User: Which surface does this antibody Fv cover on its target, a DUF5988 family protein from Streptomyces?

Target: MSASQPNVILSGCSSPYFTETQRIRYVPDPDEKLKFFLGSHYEHFVPSPDWEVHDGLRLRVFVWERATRPAE

Starting Fv: VH: EVQLVESGAEVKKPGASVKVSCKASGYSFLVYYIHWVRQAPGQRLEWMGWIFGFNGDTKYSQKFQDRVTITRDTSASTAYMELSSLRSEDTAIYYCARIPAPIRYVSSGTDEEAFAYWGQGTLVTVSS VL: QSALTQPASVSGSPGQSITISCTGTSSDVDLINFVSWFQQHPGKAPKLMLYDVTKRPSGVSSRFSGSKSGNTASLTISGLQAEDEADYYCSSHTSSDALVFGGGTKLTVL

Folding the sequences together gives this model.
Amino acid sequence: MSASQPNVILSGCSSPYFTETQRIRYVPDPDEKLKFFLGSHYEHFVPSPDWEVHDGLRLRVFVWERATRPAE
Amino acid sequence: EVQLVESGAEVKKPGASVKVSCKASGYSFLVYYIHWVRQAPGQRLEWMGWIFGFNGDTKYSQKFQDRVTITRDTSASTAYMELSSLRSEDTAIYYCARIPAPIRYVSSGTDEEAFAYWGQGTLVTVSS
Amino acid sequence: QSALTQPASVSGSPGQSITISCTGTSSDVDLINFVSWFQQHPGKAPKLMLYDVTKRPSGVSSRFSGSKSGNTASLTISGLQAEDEADYYCSSHTSSDALVFGGGTKLTVL
């Protein structure tokens, strides 16, 4: 676990908090849909067939799907 | 166990530079930001900047951007903060920290990116 | 100058509740939604008490709670104890991915 390194890159979300650096992530299962919390809501991403190389690592491209809110 | 261990106290003359190290253990250095935050005696916490372990990207506070340089050595899991052109008002404790992320990956039952960890602090004294 | 404003000091007696405010400026979107609270005793590194405005990390007493209203986040300490006497800082993340700290609030327990 201590040797984890980034494996995905997030795309397509318009939130200003998704800066270029914030798009590069480690997730345990890069083949499944992803959910990220942004303080007031969730942003959802789905895996794509595309990959990008960043600093020598292949990162799976994930594409924004939708936003949701926590249940009230 | 996550730990951030900083280098020892420093005494410097005005005009010199200081470089403080922060060794991380117990987590993957590559996937988190390390922040540098200082606190002068009796004063508020001041954010200086951050570095992303994976690619070395940095962000600096406008106050410090002309004098601070933050770097890292991924093989040593260590971040560094160098402050140049030191003045007496730079006398402070310098902390490295891992701060709760604004955008967090959600898995069932955990929020591991939300934990905070602080180094023990490095006293830098600037005197003639 | 900070984008997060806190009162300089608050005080209370043992057993009472107190509230510390952290007010954001209108110039940064959603700043208040990322507020964390740190407790700092003299000579010690800060300790995280709350994150995401209301969430408490494991090991933090349920006497510490958070809320928000408008552009203000609040830390409430119920059942005030002598060891709660400390400095309290709010912090948040800007839309440019910078960290901001409030000016700090000294809590005195009388």
């Amino acid at each position: 676990m201590s040797a984890s390194q980034p494996n995905v890159i997030l795309s397509g979300c318009s939130s200003p908090y998704f800066t270029e650096t914030q798009r590069i992530r480690y997730v345990p299962d890069p083949d499944e849909k992803l959910k990220f919390f942004l303080g007031s809501h969730y942003e959802h991403f789905v895996p794509s067939p595309d990959w990008e190389v960043h600093d020598g690592l292949r990162l799976r491209v994930f594409v924004w799907e939708r936003a949701t809110r926590p249940a009230e | 166990e996550v730990q951030l261990v900083e280098s020892g106290a420093e005494v410097k003359k005005p005009g010199a530079s200081v470089k403080v190290s922060c060794k991380a253990s117990g987590y993957s250095f590559l996937v988190y930001y390390i922040h540098w935050v200082r606190q002068a005696p009796g004063q508020r916490l001041e954010w200086m900047g951050w570095i992303f372990g994976f690619n070395g990207d940095t962000k600096y506070s406008q106050k410090f951007q002309d004098r601070v340089t933050i770097t890292r050595d991924t093989s040593a899991s260590t971040a560094y903060m160098e402050l140049s052109s030191l003045r007496s008002e730079d006398t402070a404790i310098y902390y490295c920290a891992r701060i709760p992320a604004p955008i967090r990956y959600v898995s069932s039952g955990t929020d591991e990116e939300a934990f905070a960890y602080w180094g023990q602090g490095t006293l830098v004294t600037v005197s003639s | 100058q900070s984008a997060l404003t806190q009162p300089a000091s608050v005080s209370g007696s043992p057993g009472q509740s107190i509230t510390i405010s952290c007010t954001g400026t209108s110039s940064d979107v959603d700043l208040i939604n990322f507020v964390s609270w740190f407790q700092q005793h003299p000579g010690k590194a800060p300790k995280l008490m709350l994150y995401d405005v209301t969430k408490r990390p494991s090991g933090v007493s349920s006497r510490f709670s958070g809320s928000k209203s408008g552009n203000t986040a609040s830390l409430t300490i119920s059942g005030l104890q002598a060891e709660d006497e400390a400095d309290y800082y709010c912090s948040s993340h800007t839309s440019s991915d910078a960290l901001v700290f409030g000016g700090g609030t000294k809590l005195t327990v009388l």

Model: It covers a short helix carrying target Thr21 and Gln22, the strand from Leu34 to Leu38, and neighbouring loops. The heavy-chain CDR3 loop pairs with that strand, backbone to backbone. Every structure and outcome here reflects a computed view of the interface, not a laboratory measurement. Numbering is sequential along each chain.

User: Estimate whether heavy-chain D57W and E113D with light-chain F34Y improve, impair or maintain binding.

Model: Heavy-chain Asp57 hydrogen-bonds to target Thr21, heavy-chain Glu113 forms a salt bridge with target Arg25, and light-chain Phe34 touches target Tyr17, Leu38 and Gly39. The swaps are predicted to impair binding. The tryptophan meets target Glu20 and Thr21, and the tyrosine bonds to target Leu38's backbone, but the shorter aspartate loses the salt bridge. Lost polar contacts may outweigh the gains. The start remains the incumbent, the best design so far, on which each mutant builds.

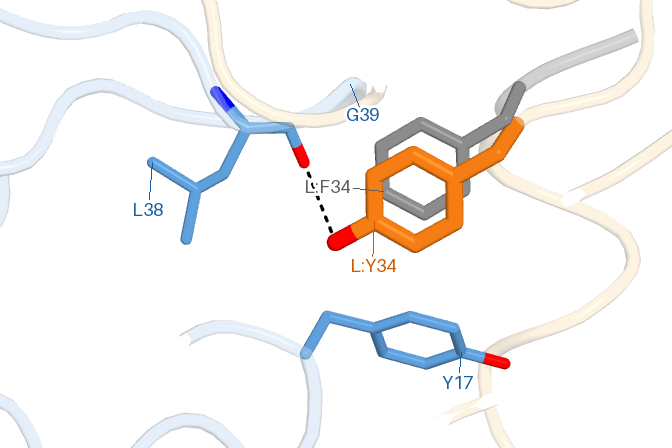
Light-chain F34Y beside target Tyr17, Leu38 and Gly39, with the old side chain gray, the new orange and the target blue. The close-ups each come from a single predicted structure, whose polar contacts are dashed; the description keeps to bonds found in a majority of the models.

User: If heavy-chain S28A and light-chain D52N are made, does binding suffer?

Model: The serine hydrogen-bonds to target Ser4's backbone, and the aspartate rests against target Phe37. Yes, predicted binding suffers badly, and no reliable pose emerges. Alanine lacks the bonding hydroxyl, but either swap could be responsible.

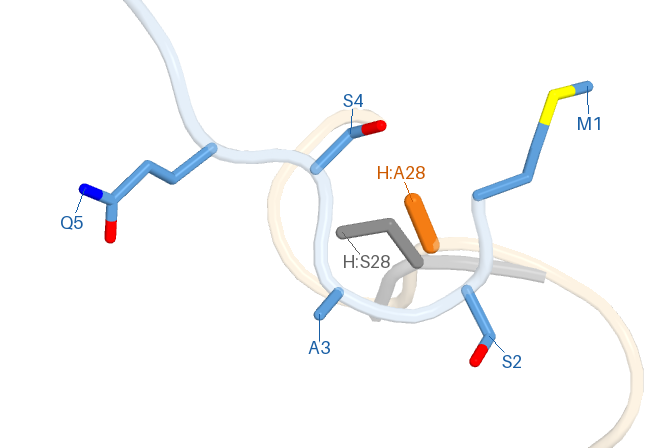
Heavy-chain S28A, overlaid on the incumbent's pose, near target Ala3, Ser4 and Gln5.

User: Would heavy-chain W50S with light-chain V29I and K55P make the binder better?

Model: The tryptophan touches target Thr21, the lysine grazes target Phe37, and the valine has no lasting contact. Probably not; predicted binding looks about unchanged. None of the replacements engages the target, suggesting the tryptophan's contact is dispensable. The incumbent stays.

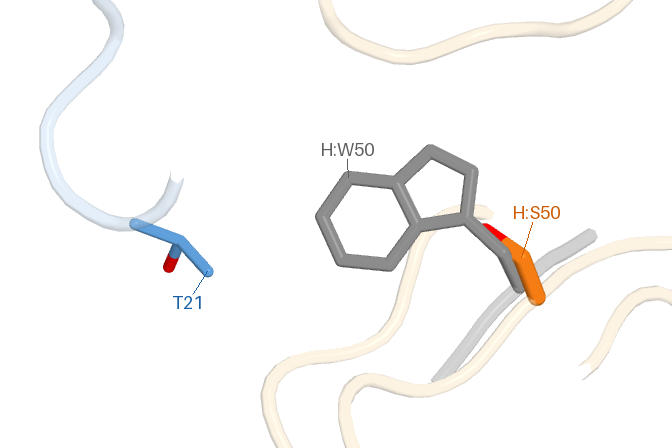
Heavy-chain W50S beside target Thr21.

User: Estimate the effect of heavy-chain L30Q with light-chain S95E.

Model: The leucine lies against target Gln5, the serine against target Pro16 and Tyr17. Predicted binding improves, and this mutant becomes the incumbent. The glutamine only skims the target, the glutamate keeps the serine's partners, and heavy-chain Ser107 gains a hydrogen bond to target Lys35's backbone. That bond may help, though neither swap can be credited alone.

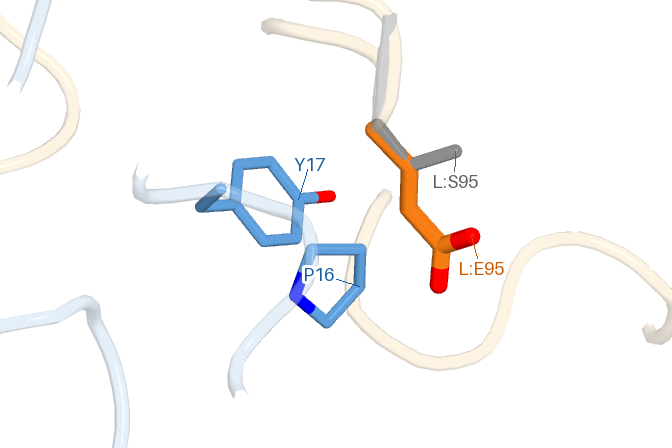
Light-chain S95E beside target Pro16 and Tyr17.

User: Does binding suffer with heavy-chain Y33N and R104V plus light-chain E95I?

Model: The tyrosine touches target Thr21 and bonds to Gln22, the arginine pairs backbones with target Phe37, and the glutamate meets target Pro16 and Tyr17. Yes, binding is expected to suffer. Valine and isoleucine preserve their predecessors' contacts, but asparagine hardly reaches the helix, and heavy-chain Asp57 loses its bond there. A looser hold on the helix may explain it.

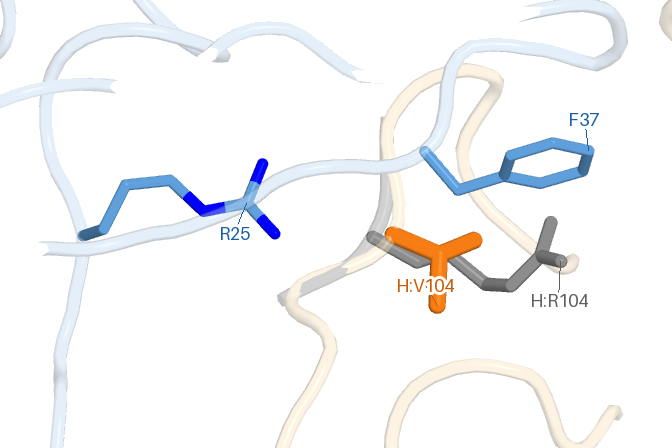
Heavy-chain R104V beside target Arg25 and Phe37.

User: Would heavy-chain F52A with light-chain N33W be better?

Model: The phenylalanine covers target Thr21 and Ile24, and the asparagine touches target Gly39. Probably not; the prediction is worse. Tryptophan extends to target Ser40, but alanine gives up Ile24, plausibly leaving that hydrophobic patch less well covered.

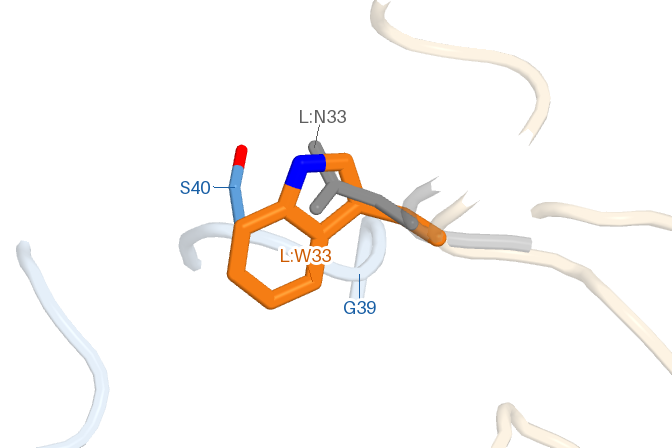
Light-chain N33W beside target Gly39 and Ser40.

User: Estimate how heavy-chain F52L, I103T and S107G affect binding.

Model: The isoleucine nestles among target Tyr17, Phe18, Gln22, Phe36 and Leu38, its backbone bonding to Arg25. The phenylalanine covers target Thr21 and Ile24, and the serine bonds to target Lys35. Modelled binding is much impaired, with no dependable pose. A small polar threonine may suit that largely hydrophobic pocket poorly, though the other swaps could contribute.

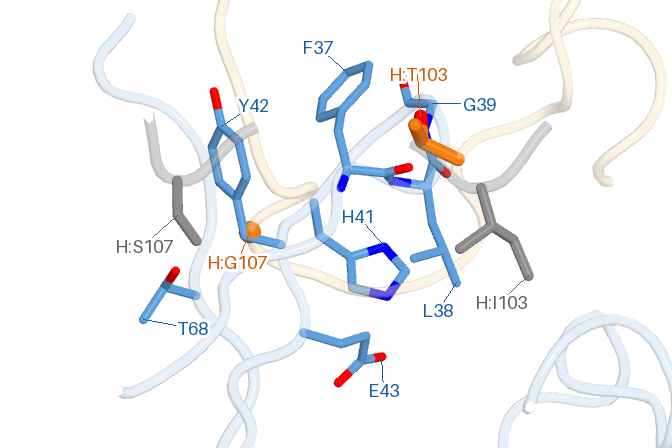
Heavy-chain I103T and S107G, overlaid on the incumbent's pose, near target Phe37, Leu38 and Tyr42.

User: If heavy-chain Y33W and D57L are made with light-chain L31V, does binding suffer?

Model: The tyrosine bonds to target Gln22, the aspartate bonds to target Thr21, and the leucine brushes target Tyr17. No, it is predicted to hold roughly steady, so the incumbent stays. Tryptophan covers both helix residues and bonds to Thr21, the new leucine meets target Glu20 and Thr21, and valine still brushes Tyr17. An aromatic ring that donates a hydrogen bond seems a workable substitute for the tyrosine.

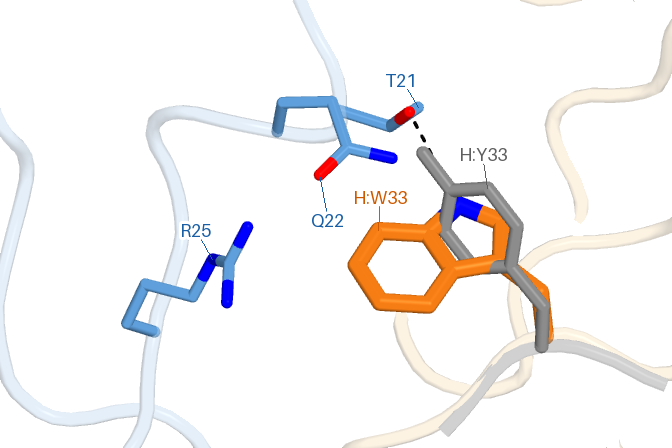
Heavy-chain Y33W beside target Thr21, Gln22 and Arg25.

User: Would heavy-chain Y33F and R104F plus light-chain D97S make a better binder?

Model: The tyrosine and aspartate both hydrogen-bond to target Gln22, while the arginine pairs with target Phe37. Probably not; predicted binding falls steeply. The backbone pairing survives, with added side-chain contact to Phe37, but the bonds to Gln22 vanish and heavy-chain Ile103 loses part of its pocket. Stripping polar partners from the helix is a plausible cause.

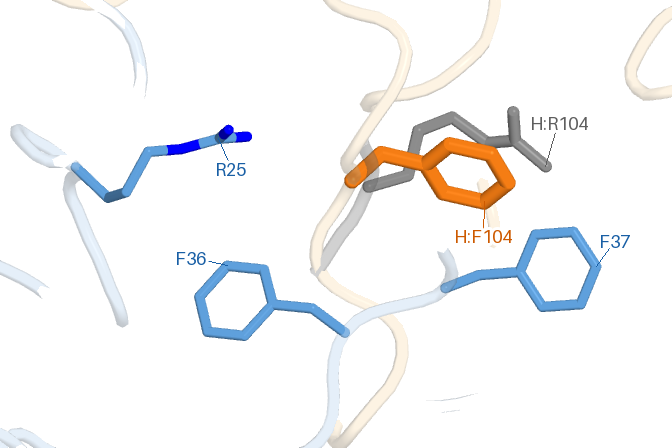
Heavy-chain R104F beside target Arg25, Phe36 and Phe37.

User: Estimate what heavy-chain I103A and R104K with light-chain L31M do to binding.

Model: The isoleucine fills the pocket by target Phe18, Phe36 and Leu38, the arginine pairs with target Phe37, and the leucine skims target Tyr17. Computed binding is severely impaired, and the Fv cannot be placed reliably. Alanine probably leaves the pocket underfilled, although its effect is not isolated.

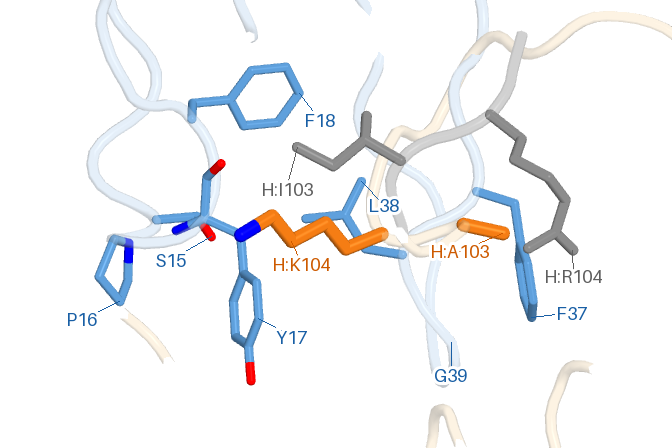
Heavy-chain I103A and R104K, overlaid on the incumbent's pose, near target Tyr17, Phe18, Phe37 and Leu38.

User: Does binding suffer with heavy-chain F54Y and I103F plus light-chain K55R?

Model: The phenylalanine lies over target Pro6, Ile24, Asp55 and Leu57, the isoleucine occupies the pocket, and the lysine grazes target Phe37. Yes, predicted binding suffers. Tyrosine bonds to target His54's backbone and arginine settles against Phe37. The new phenylalanine reaches target Leu10, Glu43 and Phe45 but loses the backbone bond to target Arg25, so the ring may be too bulky to seat the loop as before.

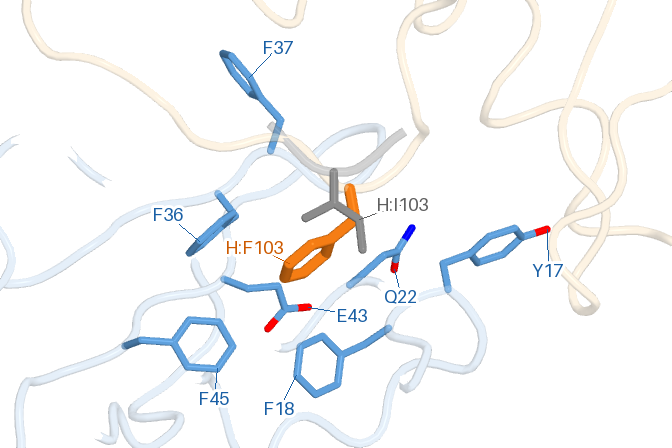
Heavy-chain I103F among target Phe18, Gln22, Phe36, Glu43 and Phe45.

User: Would heavy-chain Y33N with light-chain D52F make the binder better?

Model: The tyrosine touches target Thr21 and bonds to Gln22, and the aspartate meets target Phe37. Probably not; the prediction is far worse. Phenylalanine adds target Gly39, but asparagine keeps only Thr21, and the heavy chain loses bonds to target Thr21, Gln22, Arg25 and Lys35. Both mutants carrying this asparagine fare poorly, hinting that it is too small to hold the helix.

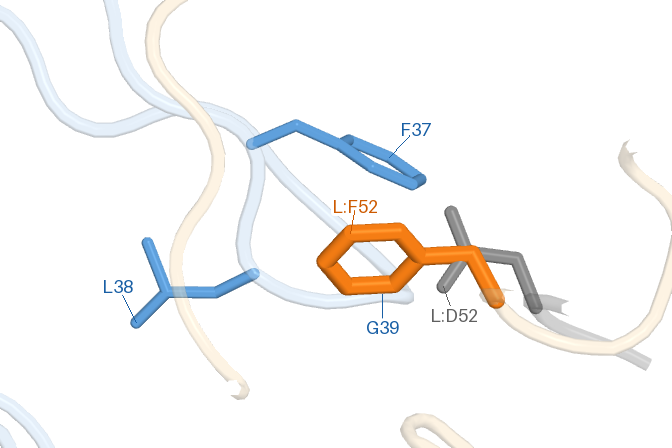
Light-chain D52F beside target Phe37, Leu38 and Gly39.

User: Estimate the effect of heavy-chain Y105K with light-chain F34Y.

Model: The tyrosine lies against target Val27, Pro28, Leu34 and Phe36, and the phenylalanine against target Tyr17, Leu38 and Gly39. Binding is expected to weaken greatly, and no trustworthy pose results. A charged lysine probably suits that nonpolar patch badly, but F34Y also appears in an earlier weaker mutant and may share the blame.

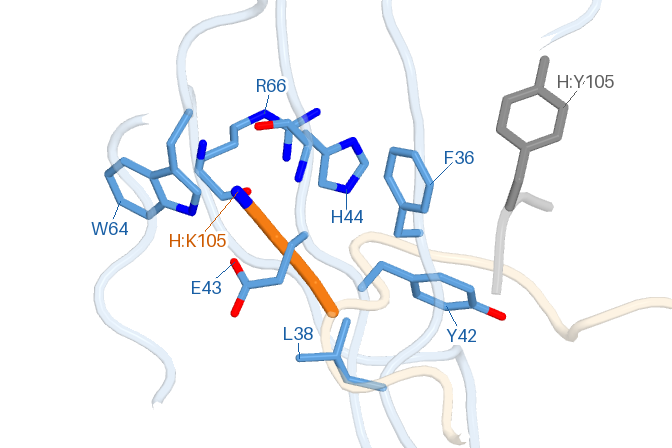
Heavy-chain Y105K, overlaid on the incumbent's pose, near target Phe36, Leu38, Tyr42 and Glu43.

User: If heavy-chain A101Q and I103L are made with light-chain D30E, does binding suffer?

Model: The alanine has no lasting contact, the isoleucine sits in the pocket, and the aspartate touches target Tyr17. No, predicted binding actually improves, and this mutant becomes the incumbent. Glutamine bonds to target Thr21's backbone, and glutamate keeps Tyr17. Leucine retains most of the pocket, reaches target Glu43, and bonds through its backbone to target Gln22 as well as Arg25. These gains may outweigh the helix bonds lost elsewhere, though no single swap is isolated.

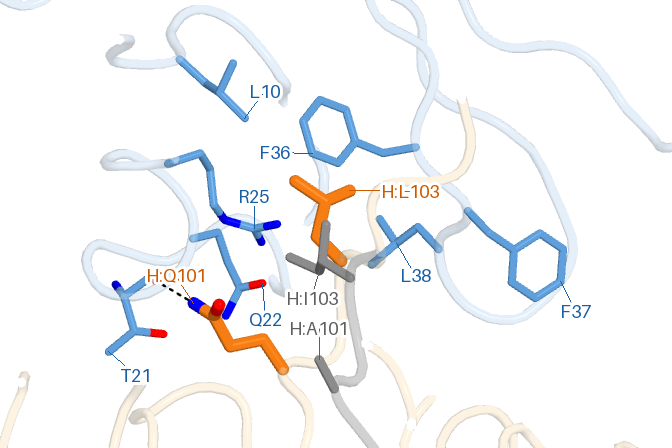
Heavy-chain I103L and A101Q beside target Thr21, Gln22, Arg25, Phe36 and Leu38.

User: Would heavy-chain F54M and Q101Y with light-chain E95L be better?

Model: The phenylalanine covers target Pro6, Ile24, His54, Asp55 and Leu57, the glutamine bonds to target Thr21, and the glutamate meets target Pro16 and Tyr17. Probably not; modelled binding looks worse. Leucine keeps the glutamate's partners, but methionine misses His54 and Asp55, and tyrosine trades the hydrogen bond for contact with target Gln22 and Arg25. Either loss could matter.

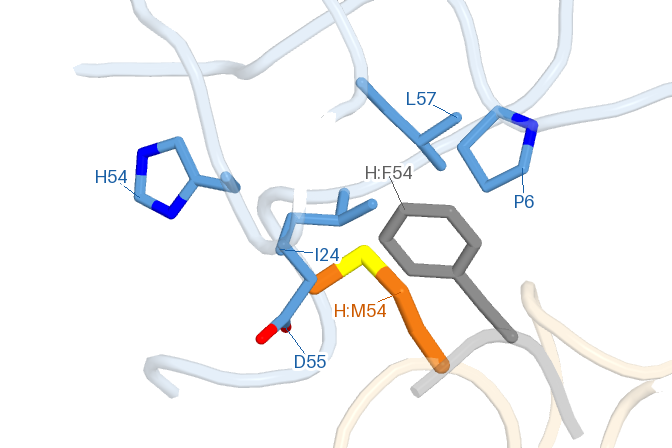
Heavy-chain F54M beside target Pro6, Ile24, His54, Asp55 and Leu57.

User: Estimate how heavy-chain F115Y and A116P with light-chain A98S affect binding.

Model: None of the old residues touches the target consistently. Predicted binding improves, making this mutant the incumbent. The replacements also stay off the target, so their own contacts cannot explain it. Elsewhere, heavy-chain Gln101 adds a bond to target Thr21 and light-chain His93's backbone bonds to target Tyr17, while heavy-chain Glu113 loses its salt bridge. The swaps may subtly reposition the loops.

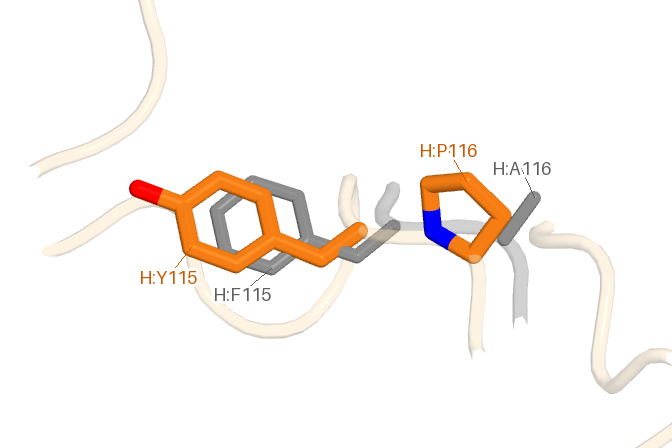
Heavy-chain F115Y and A116P, with no target residue near enough to draw.

User: Does binding suffer with heavy-chain R104L and V106M plus light-chain F34N?

Model: The arginine pairs with target Phe37, while the valine pairs with target Lys35 and touches Phe36, Phe37 and Tyr42. The phenylalanine meets target Tyr17, Leu38 and Gly39. Yes, computed binding suffers heavily, leaving the pose uncertain. The longer methionine might crowd the strand, or asparagine might forfeit the ring's packing; without a pose, these are guesses.

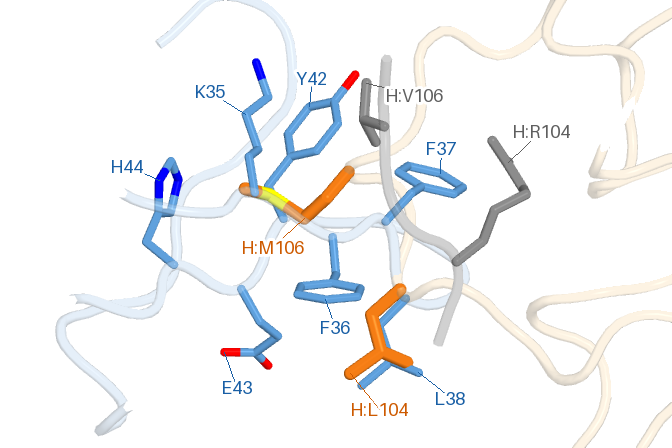
Heavy-chain V106M and R104L, overlaid on the incumbent's pose, near target Lys35, Phe36, Phe37 and Tyr42.

User: Would heavy-chain Y105R and V106R with light-chain D52E make the binder better?

Model: The tyrosine covers the nonpolar patch around target Leu34, the valine lies along the strand, and the aspartate touches target Phe37. Probably not; the prediction is much worse, with no settled pose. Long, charged arginines plausibly disrupt the hydrophobic contacts flanking the backbone pairing, though the glutamate may contribute.

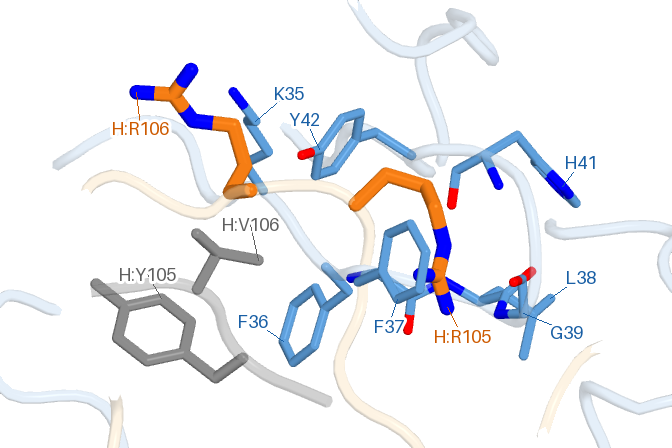
Heavy-chain V106R and Y105R, overlaid on the incumbent's pose, near target Lys35, Phe36, Phe37 and Tyr42.

User: Which design is best overall, and what does this target want from a binder?

Model: The best carries heavy-chain L30Q, A101Q, I103L, F115Y and A116P with light-chain D30E, S95E and A98S. It is predicted to bind far better than the start, with a confidently modelled interface.

Final Fv: VH: EVQLVESGAEVKKPGASVKVSCKASGYSFQVYYIHWVRQAPGQRLEWMGWIFGFNGDTKYSQKFQDRVTITRDTSASTAYMELSSLRSEDTAIYYCARIPQPLRYVSSGTDEEAYPYWGQGTLVTVSS VL: QSALTQPASVSGSPGQSITISCTGTSSDVELINFVSWFQQHPGKAPKLMLYDVTKRPSGVSSRFSGSKSGNTASLTISGLQAEDEADYYCSSHTESDSLVFGGGTKLTVL

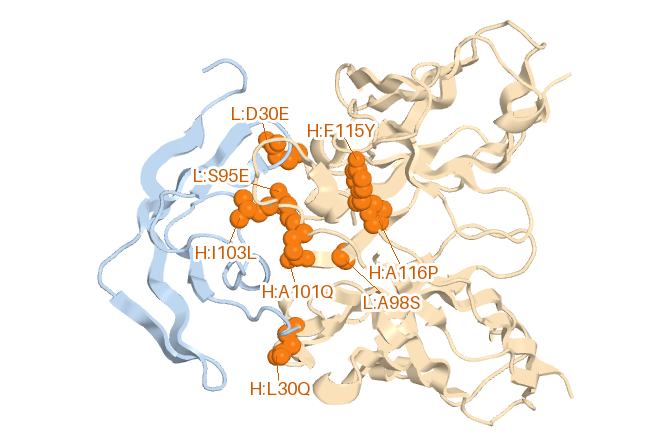
The whole final complex, with the target pale blue, the binder pale orange and side chains that differ from the start as orange spheres.

The predictions favor a heavy-chain CDR3 whose positions 104 and 106 pair backbones with target Phe37 and Lys35. Around that pairing, they favor a medium aliphatic side chain, leucine or isoleucine, at heavy-chain 103, tyrosine at 105 and a compact valine at 106. The target's helix appears to want hydrogen-bonding partners: tyrosine or tryptophan at heavy-chain 33, glutamine at heavy-chain 101 and aspartate at light-chain 97. The favored designs also keep heavy-chain Phe52 and Phe54 over target Ile24, light-chain Phe34 against target Tyr17 and Leu38, heavy-chain Ser28 by target Ser4, and light-chain Asp52 by target Phe37.

Because the swaps come in groups, the cautions are inferences. The predictions disfavor small, polar or aromatic residues at heavy-chain 103, positive charges at 105 and 106, replacing light-chain Asp52, and removing hydrogen bonds to the helix without supplying others.